# Substitutions in a minibinder against a bacterial GTPase

An aspartate sat directly beside a lysine in one loop of this site, offering a binder opposite charges side by side. The target was a GTPase, or possibly one domain of it, from a Deltaproteobacteria bacterium, and the binder was a helical miniprotein of 81 residues.

Target sequence: MGFLEILKELIDNVNGGIAGTIMAKDGIAIQNYVKGNAAYDIDTLGVEYARILGETKKASSTLSLGEVEEMTVSAAGFTIVMRLINQDYFMAIILGSTGNMGKARYLLKKAVAGARKEF

Starting binder: SEELKRMVERLVKAAKELTARPEPTSEELLEVKKQLEELMAVVQKEMDKTGGDTNNDEYIKYAIQRTALLTEKEKVEERLQ

Folding the sequences together gives this model.
Amino acid sequence: MGFLEILKELIDNVNGGIAGTIMAKDGIAIQNYVKGNAAYDIDTLGVEYARILGETKKASSTLSLGEVEEMTVSAAGFTIVMRLINQDYFMAIILGSTGNMGKARYLLKKAVAGARKEF
Amino acid sequence: SEELKRMVERLVKAAKELTARPEPTSEELLEVKKQLEELMAVVQKEMDKTGGDTNNDEYIKYAIQRTALLTEKEKVEERLQ
């Protein structure tokens, strides 16, 4: 299954799913998928949160927590869930305020496993 | 394109071998860093020609190549510190 098909299946099957991306660790998009006419800048979002994920990895290393697996940012309008594919890539999804976090995290974990095979 | 792929693979392999050595010289590290930067620029130029379309398989291939070179550049930079 290709990257676009993985993202589309993930986003289209989560209530509140808006967009998904597979990105390199520096925030360069490998594949984007946007549902409908969502109005946001997924590339700028990726650069900002790739940097934050990098800092989270440093903190985890300093505290000997092991590898970072997942990071969630819950804001008033949107929730972003980011899951590492490997040391070089991550997958992120953007959910609206009514999104189902349990299903989103479950499907994201499966999507990441699928994407890892393509690297 | 196939030539570029082979160049990327060869340089990534060479960089990995260098950073795996116990004591690479600063001169060796700086030379490989320069080569990584130059090849990243070539790959970036090819990426740009695709128009940034993540639905384009050529874009995806170049983005993956760029990321592999970046990883090795970061390892070289760590050894230089």

Every structure and every effect of a sequence change described here was computed, with nothing measured experimentally.

In the starting model, binder loop residues T54 and N55 met the target strand around Q31. Binder helix 3 supplied the remaining contacts. Y59 hydrogen-bonded to the backbone of target A29, I60 and I64 rested on target F3 and F119 respectively, and T67, L70 and T71 lay along the site. Binder R66 paired with the loop aspartate, target D26, and binder E74 with its neighbor K25.

1. L70I was predicted to bind worse than the starting design. The helix 3 leucine had rested against target D26, which isoleucine only grazed. The two side chains are isomers, so moving the branch closer to the backbone probably cost useful reach.

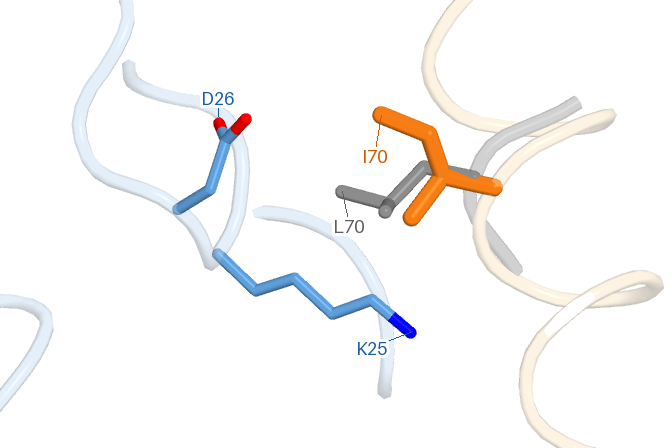
L70I beside target K25 and D26, with the old side chain in gray, the new one in orange and target residues in blue. Dashes in these pictures mark polar contacts in a single prediction; only those that persist from model to model count as bonds in the text.

2. With R66F/T67V, predicted binding fell sharply, and the binder could not be placed reliably on the target. Phenylalanine removed the charge that had paired with target D26, while valine removed a hydroxyl beside target A24, D88 and Y89. The lost salt bridge was a plausible cause, though this variant did not separate the two substitutions.

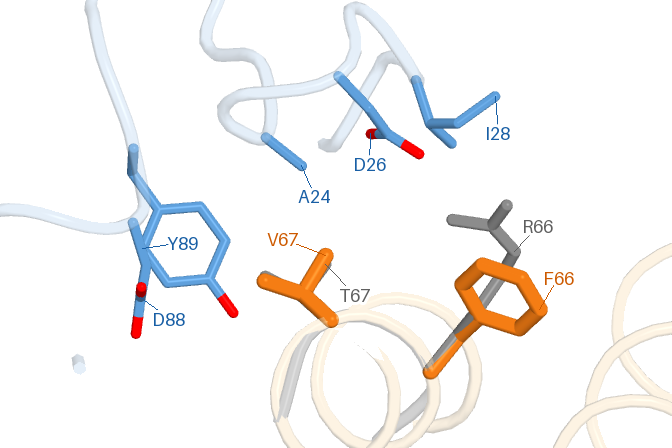
R66F/T67V laid onto the earlier design's pose, with target A24, D26, I28, D88 and Y89.

3. I64L weakened predicted binding. Isoleucine had touched target F119, and leucine reached target I30 and Y89 as well, but binder I60 lost its contact with target F3. The wider reach may have come at the expense of how helix 3 sat on this hydrophobic patch.

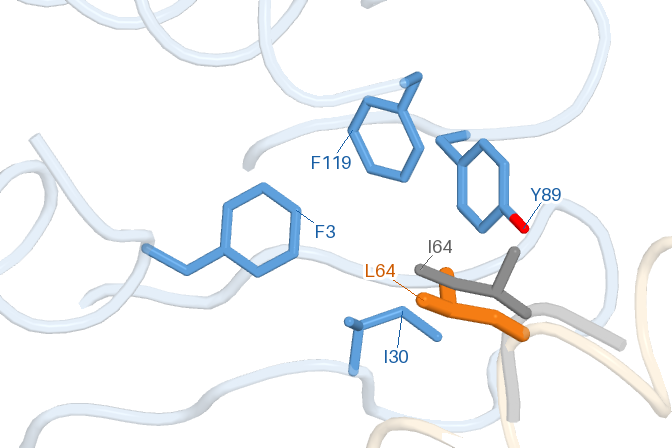
I64L among target F3, I30, Y89 and F119.

4. The L70K variant was predicted to bind far worse. Lysine kept the leucine's packing against target D26 and added a salt bridge to it, so the contacts did not explain the result. One possibility was that another positive charge sat poorly near binder R66 and target K25.

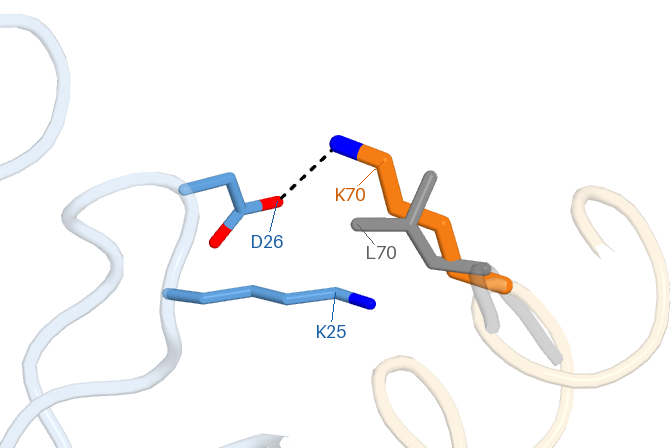
L70K next to target K25 and D26.

5. R66K/E74M made predicted binding much worse. The original residues had formed salt bridges with target D26 and K25, and the variant gave no dependable model of the complex. Lysine kept the positive charge but lacked arginine's length and broad hydrogen-bonding group, while methionine had no charge to offer K25. Either change could have been responsible.

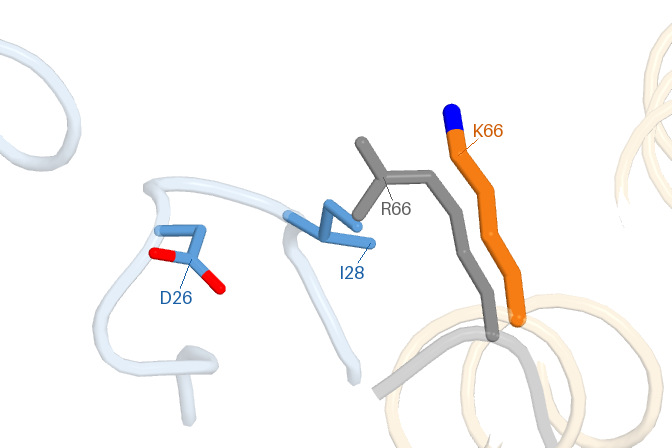
The R66K substitution with target D26 and I28.

6. For T54V, the prediction was much worse binding. In the binder loop, threonine had lain against target A29, I30 and Q31, hydrogen-bonding to Q31 and to the backbone of N32. With valine, the binder's position became uncertain. Valine has nearly the same shape but a methyl in place of the hydroxyl, which suggested that the hydroxyl's bonds anchored the loop.

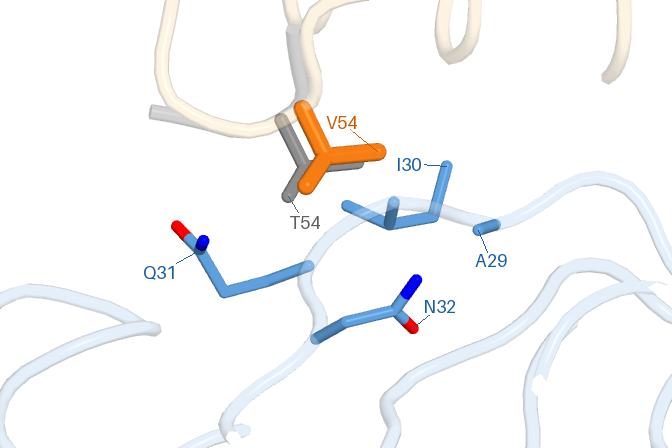
T54V alongside target A29, I30, Q31 and N32.

7. A63G/L70I was expected to bind far worse, and no clear bound arrangement emerged. Binder A63 had only brushed target A29 and I30, while L70 had leaned on target D26. Since L70I alone had done less harm, glycine probably added to the damage, perhaps by making helix 3 more flexible.

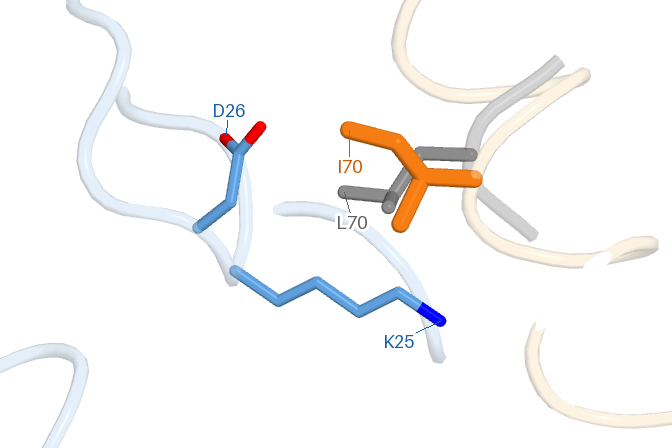
The L70I substitution near target K25 and D26.

8. M40L/T54V brought a large drop in predicted binding and left the docking unresolved. M40, in binder helix 2, had made no consistent contact with the target. Losing the T54 hydroxyl beside target Q31 and N32 had already been enough for such a drop, so little could be learned about M40L.

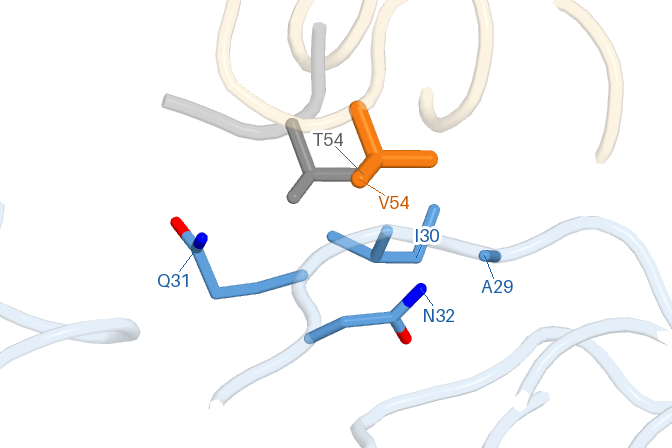
The T54V substitution with target A29, I30, Q31 and N32.

9. R66T was predicted to bind much worse. Short, neutral threonine could not reproduce the salt bridge to target D26, and the binder found no convincing placement. This variant isolated position 66 and pointed to the arginine as an anchor, although threonine's poorer fit in helices may also have mattered.

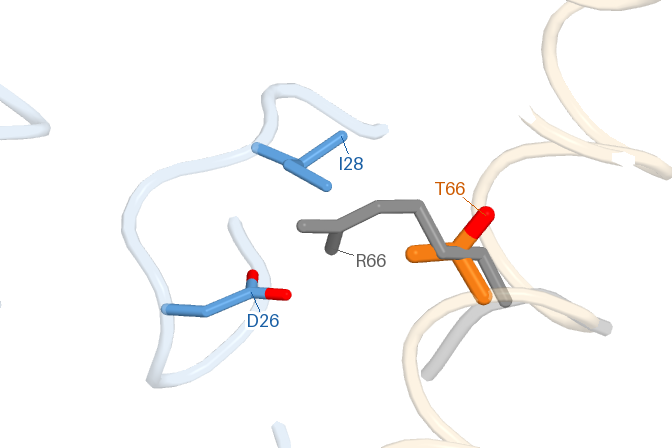
R66T near target D26 and I28.

10. I60Q was predicted to bind better than the starting design and became the running best. Isoleucine had contacted target F3, whereas glutamine lay against target I30 and hydrogen-bonded to Q31. Its amide probably helped by tying helix 3 to the same strand that the binder loop held. The substitution was carried forward.

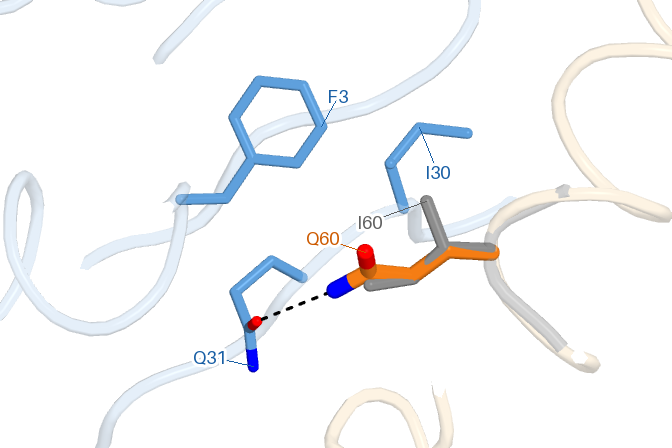
I60Q with target F3, I30 and Q31.

11. L70M left predicted binding essentially unchanged, so the running best kept leucine. Methionine preserved the contact with target D26 and also touched K25. Taken with the isoleucine and lysine variants, this suggested that position 70 suited a nonpolar side chain with no branch next to the backbone.

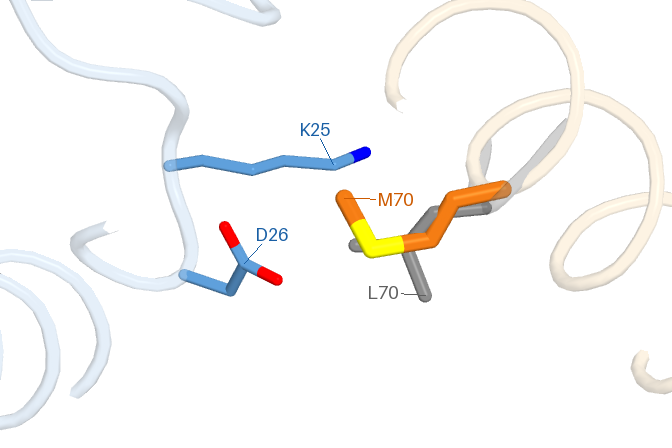
L70M beside target K25 and D26.

12. Y59M/E74N was predicted to bind far worse than the running best. Methionine lost the tyrosine's hydrogen bond to the backbone of target A29 and scarcely reached that residue. Asparagine, shorter than glutamate and uncharged, kept only a glancing contact with target K25 in place of the salt bridge. With both polar links gone at once, their separate costs were unknown.

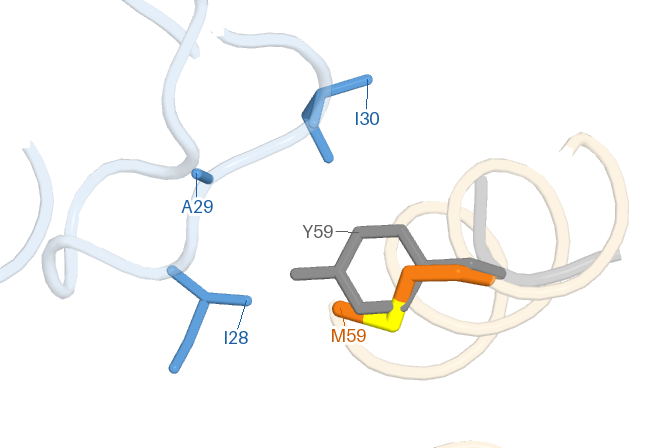
The Y59M substitution with target I28, A29 and I30.

13. Under Q60E/R66V, modelled binding was much worse and the complex had no trustworthy geometry. Glutamate put a charge where the neutral amide had met target I30 and Q31, and valine could not pair with target D26. Given the R66T result, the missing arginine may have sufficed, leaving the effect of Q60E open.

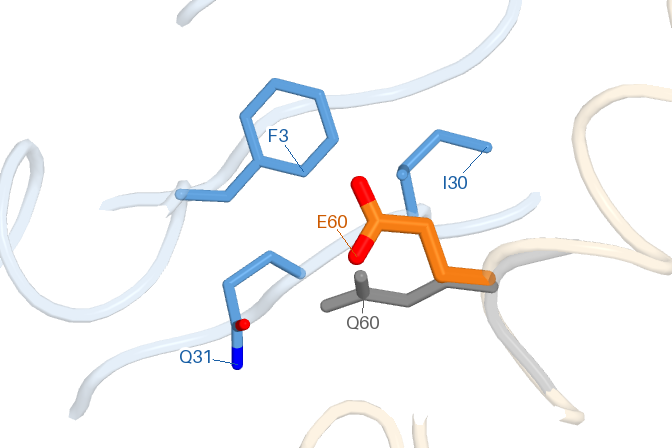
The Q60E substitution laid onto the earlier design's pose, with target F3, I30 and Q31.

14. Y59F/Q60H lowered predicted binding steeply, with no reliable bound structure to inspect. Phenylalanine kept the ring but lacked the hydroxyl for bonding to the backbone of target A29. Histidine, though polar, may have been too rigid to meet target Q31 as glutamine had. Neither substitution was tested alone.

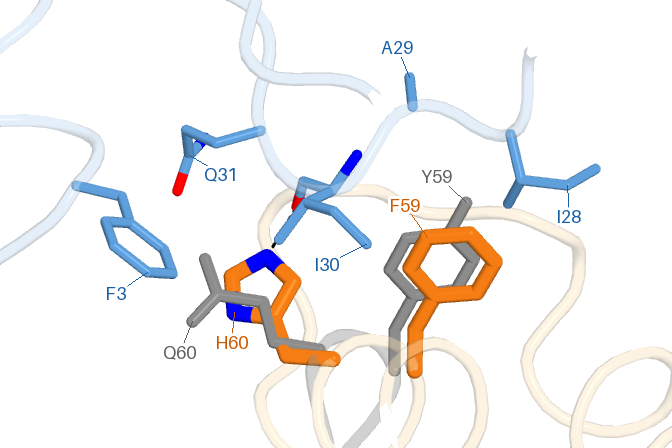
Y59F/Q60H with target F3, I28, A29, I30 and Q31.

15. The N55P variant was predicted to bind worse. Proline still touched target Q31 but lost the asparagine's hydrogen bond to it. Next door, binder T54 lost its own hydrogen bonds to Q31 and its packing against target I30. Proline's constrained backbone probably reshaped the loop, spreading the cost to its neighbor.

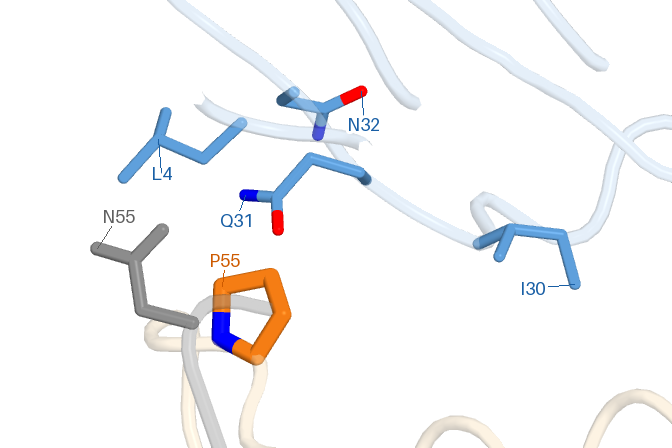
N55P near target L4, I30, Q31 and N32.

16. I64F gave worse predicted binding than the running best. The ring kept the contact with target F119 and extended to F3, I30 and Y89, while binder L70 picked up target K25. These gains did not account for the decline. As with leucine, touching more of the patch did not help, so isoleucine's particular shape may simply have fitted better.

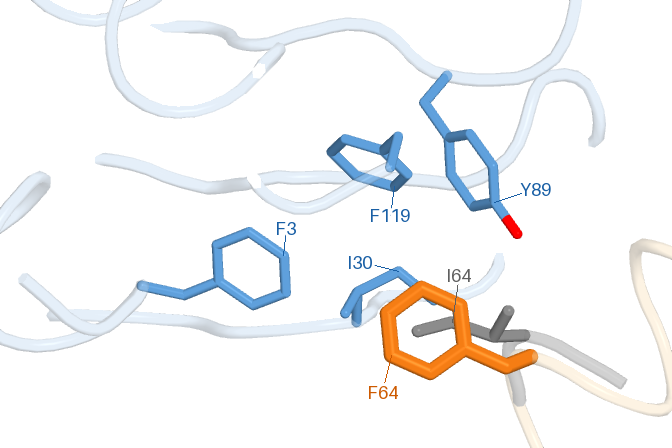
I64F among target F3, I30, Y89 and F119.

17. Y59K/E74Q was expected to bind much worse, and its placement on the target was uncertain. Flexible, charged lysine replaced the tyrosine that had bonded to the backbone of target A29. Glutamine matched glutamate's length but could not form a salt bridge with target K25. Again, the effects of positions 59 and 74 could not be separated.

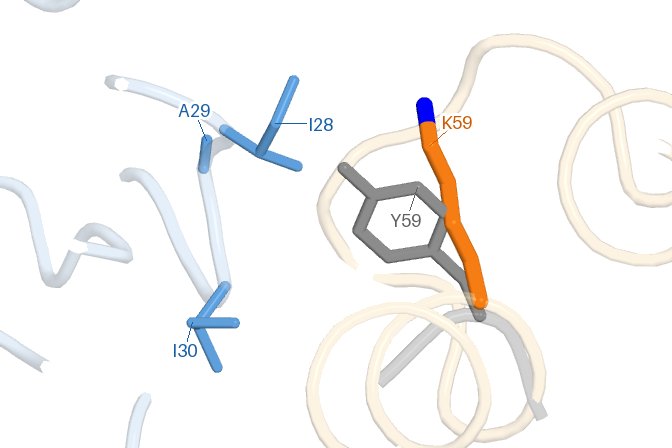
The Y59K substitution with target I28, A29 and I30.

18. T67V/E74D was predicted to bind better, and both substitutions joined I60Q in the running best. Threonine had been touching target A24 and Y89, and valine contacted D88 as well. The shorter aspartate kept the salt bridge to target K25. Binder Y59, R66 and L70 gained packing against target I30, I28 and K25 respectively, while binder T71 lost its hydrogen bond to K25. Helix 3 may have settled more snugly, though neither substitution could be credited alone. The result also made R66F the likelier cause of the loss in variant 2.

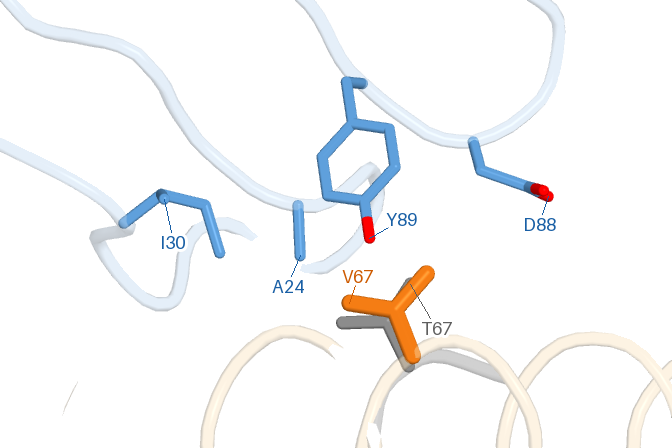
The T67V substitution with target A24, I30, D88 and Y89.

19. With N55T/D74N, predicted binding fell far below that of the running best, and no well-defined complex was obtained. Threonine replaced the amide that had bonded to target Q31, while asparagine kept the aspartate's size but removed the charge facing target K25. This fitted a need for an acid at position 74, although the loop substitution could also have been responsible.

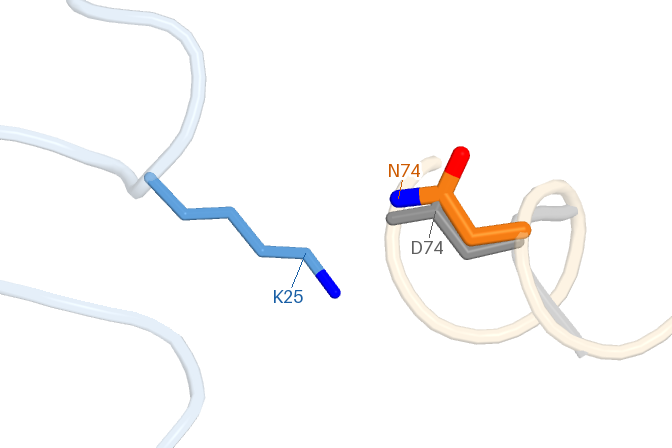
The D74N substitution laid onto the earlier design's pose, with target K25.

The best design overall was variant 18, which carried I60Q/T67V/E74D. It was predicted to bind far better than the starting design, and its interface was modelled with confidence.

Final binder: SEELKRMVERLVKAAKELTARPEPTSEELLEVKKQLEELMAVVQKEMDKTGGDTNNDEYQKYAIQRVALLTEKDKVEERLQ

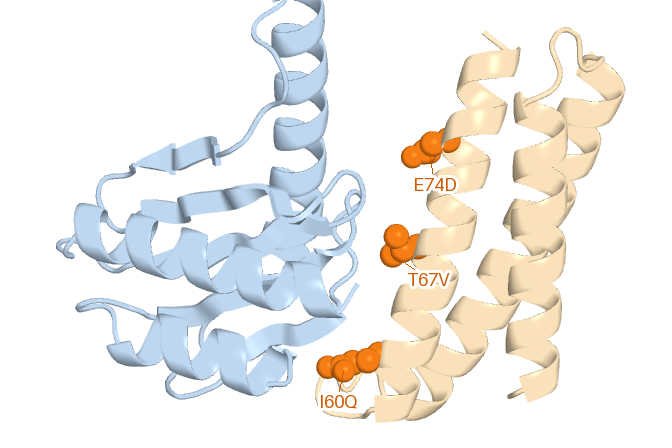
The final complex, with the target in pale blue, the binder in pale orange and the side chains that differ from the start as orange spheres.

The predictions favored a binder that held both the target's Q31 strand and its charged K25–D26 loop. At the strand, that meant a hydroxyl at binder T54 and amides at N55 and Q60, with Y59 bonding to the nearby backbone of target A29. At the loop, it meant arginine at binder position 66 and an acid at 74. The evidence for positions 59 and 74 was less direct, because they were only changed alongside other residues.

Between these polar contacts, the predictions favored modest nonpolar side chains on the binder: isoleucine at 64, leucine or methionine at 70, and valine at 67 when paired with D74. They disfavored removing the T54 hydroxyl or replacing R66, as well as proline at 55, leucine or phenylalanine at 64, isoleucine or lysine at 70, and probably glycine at 63. Extra contacts alone were a poor guide, and predicted binding improved only in variants that kept their hold on both the strand and the charged loop.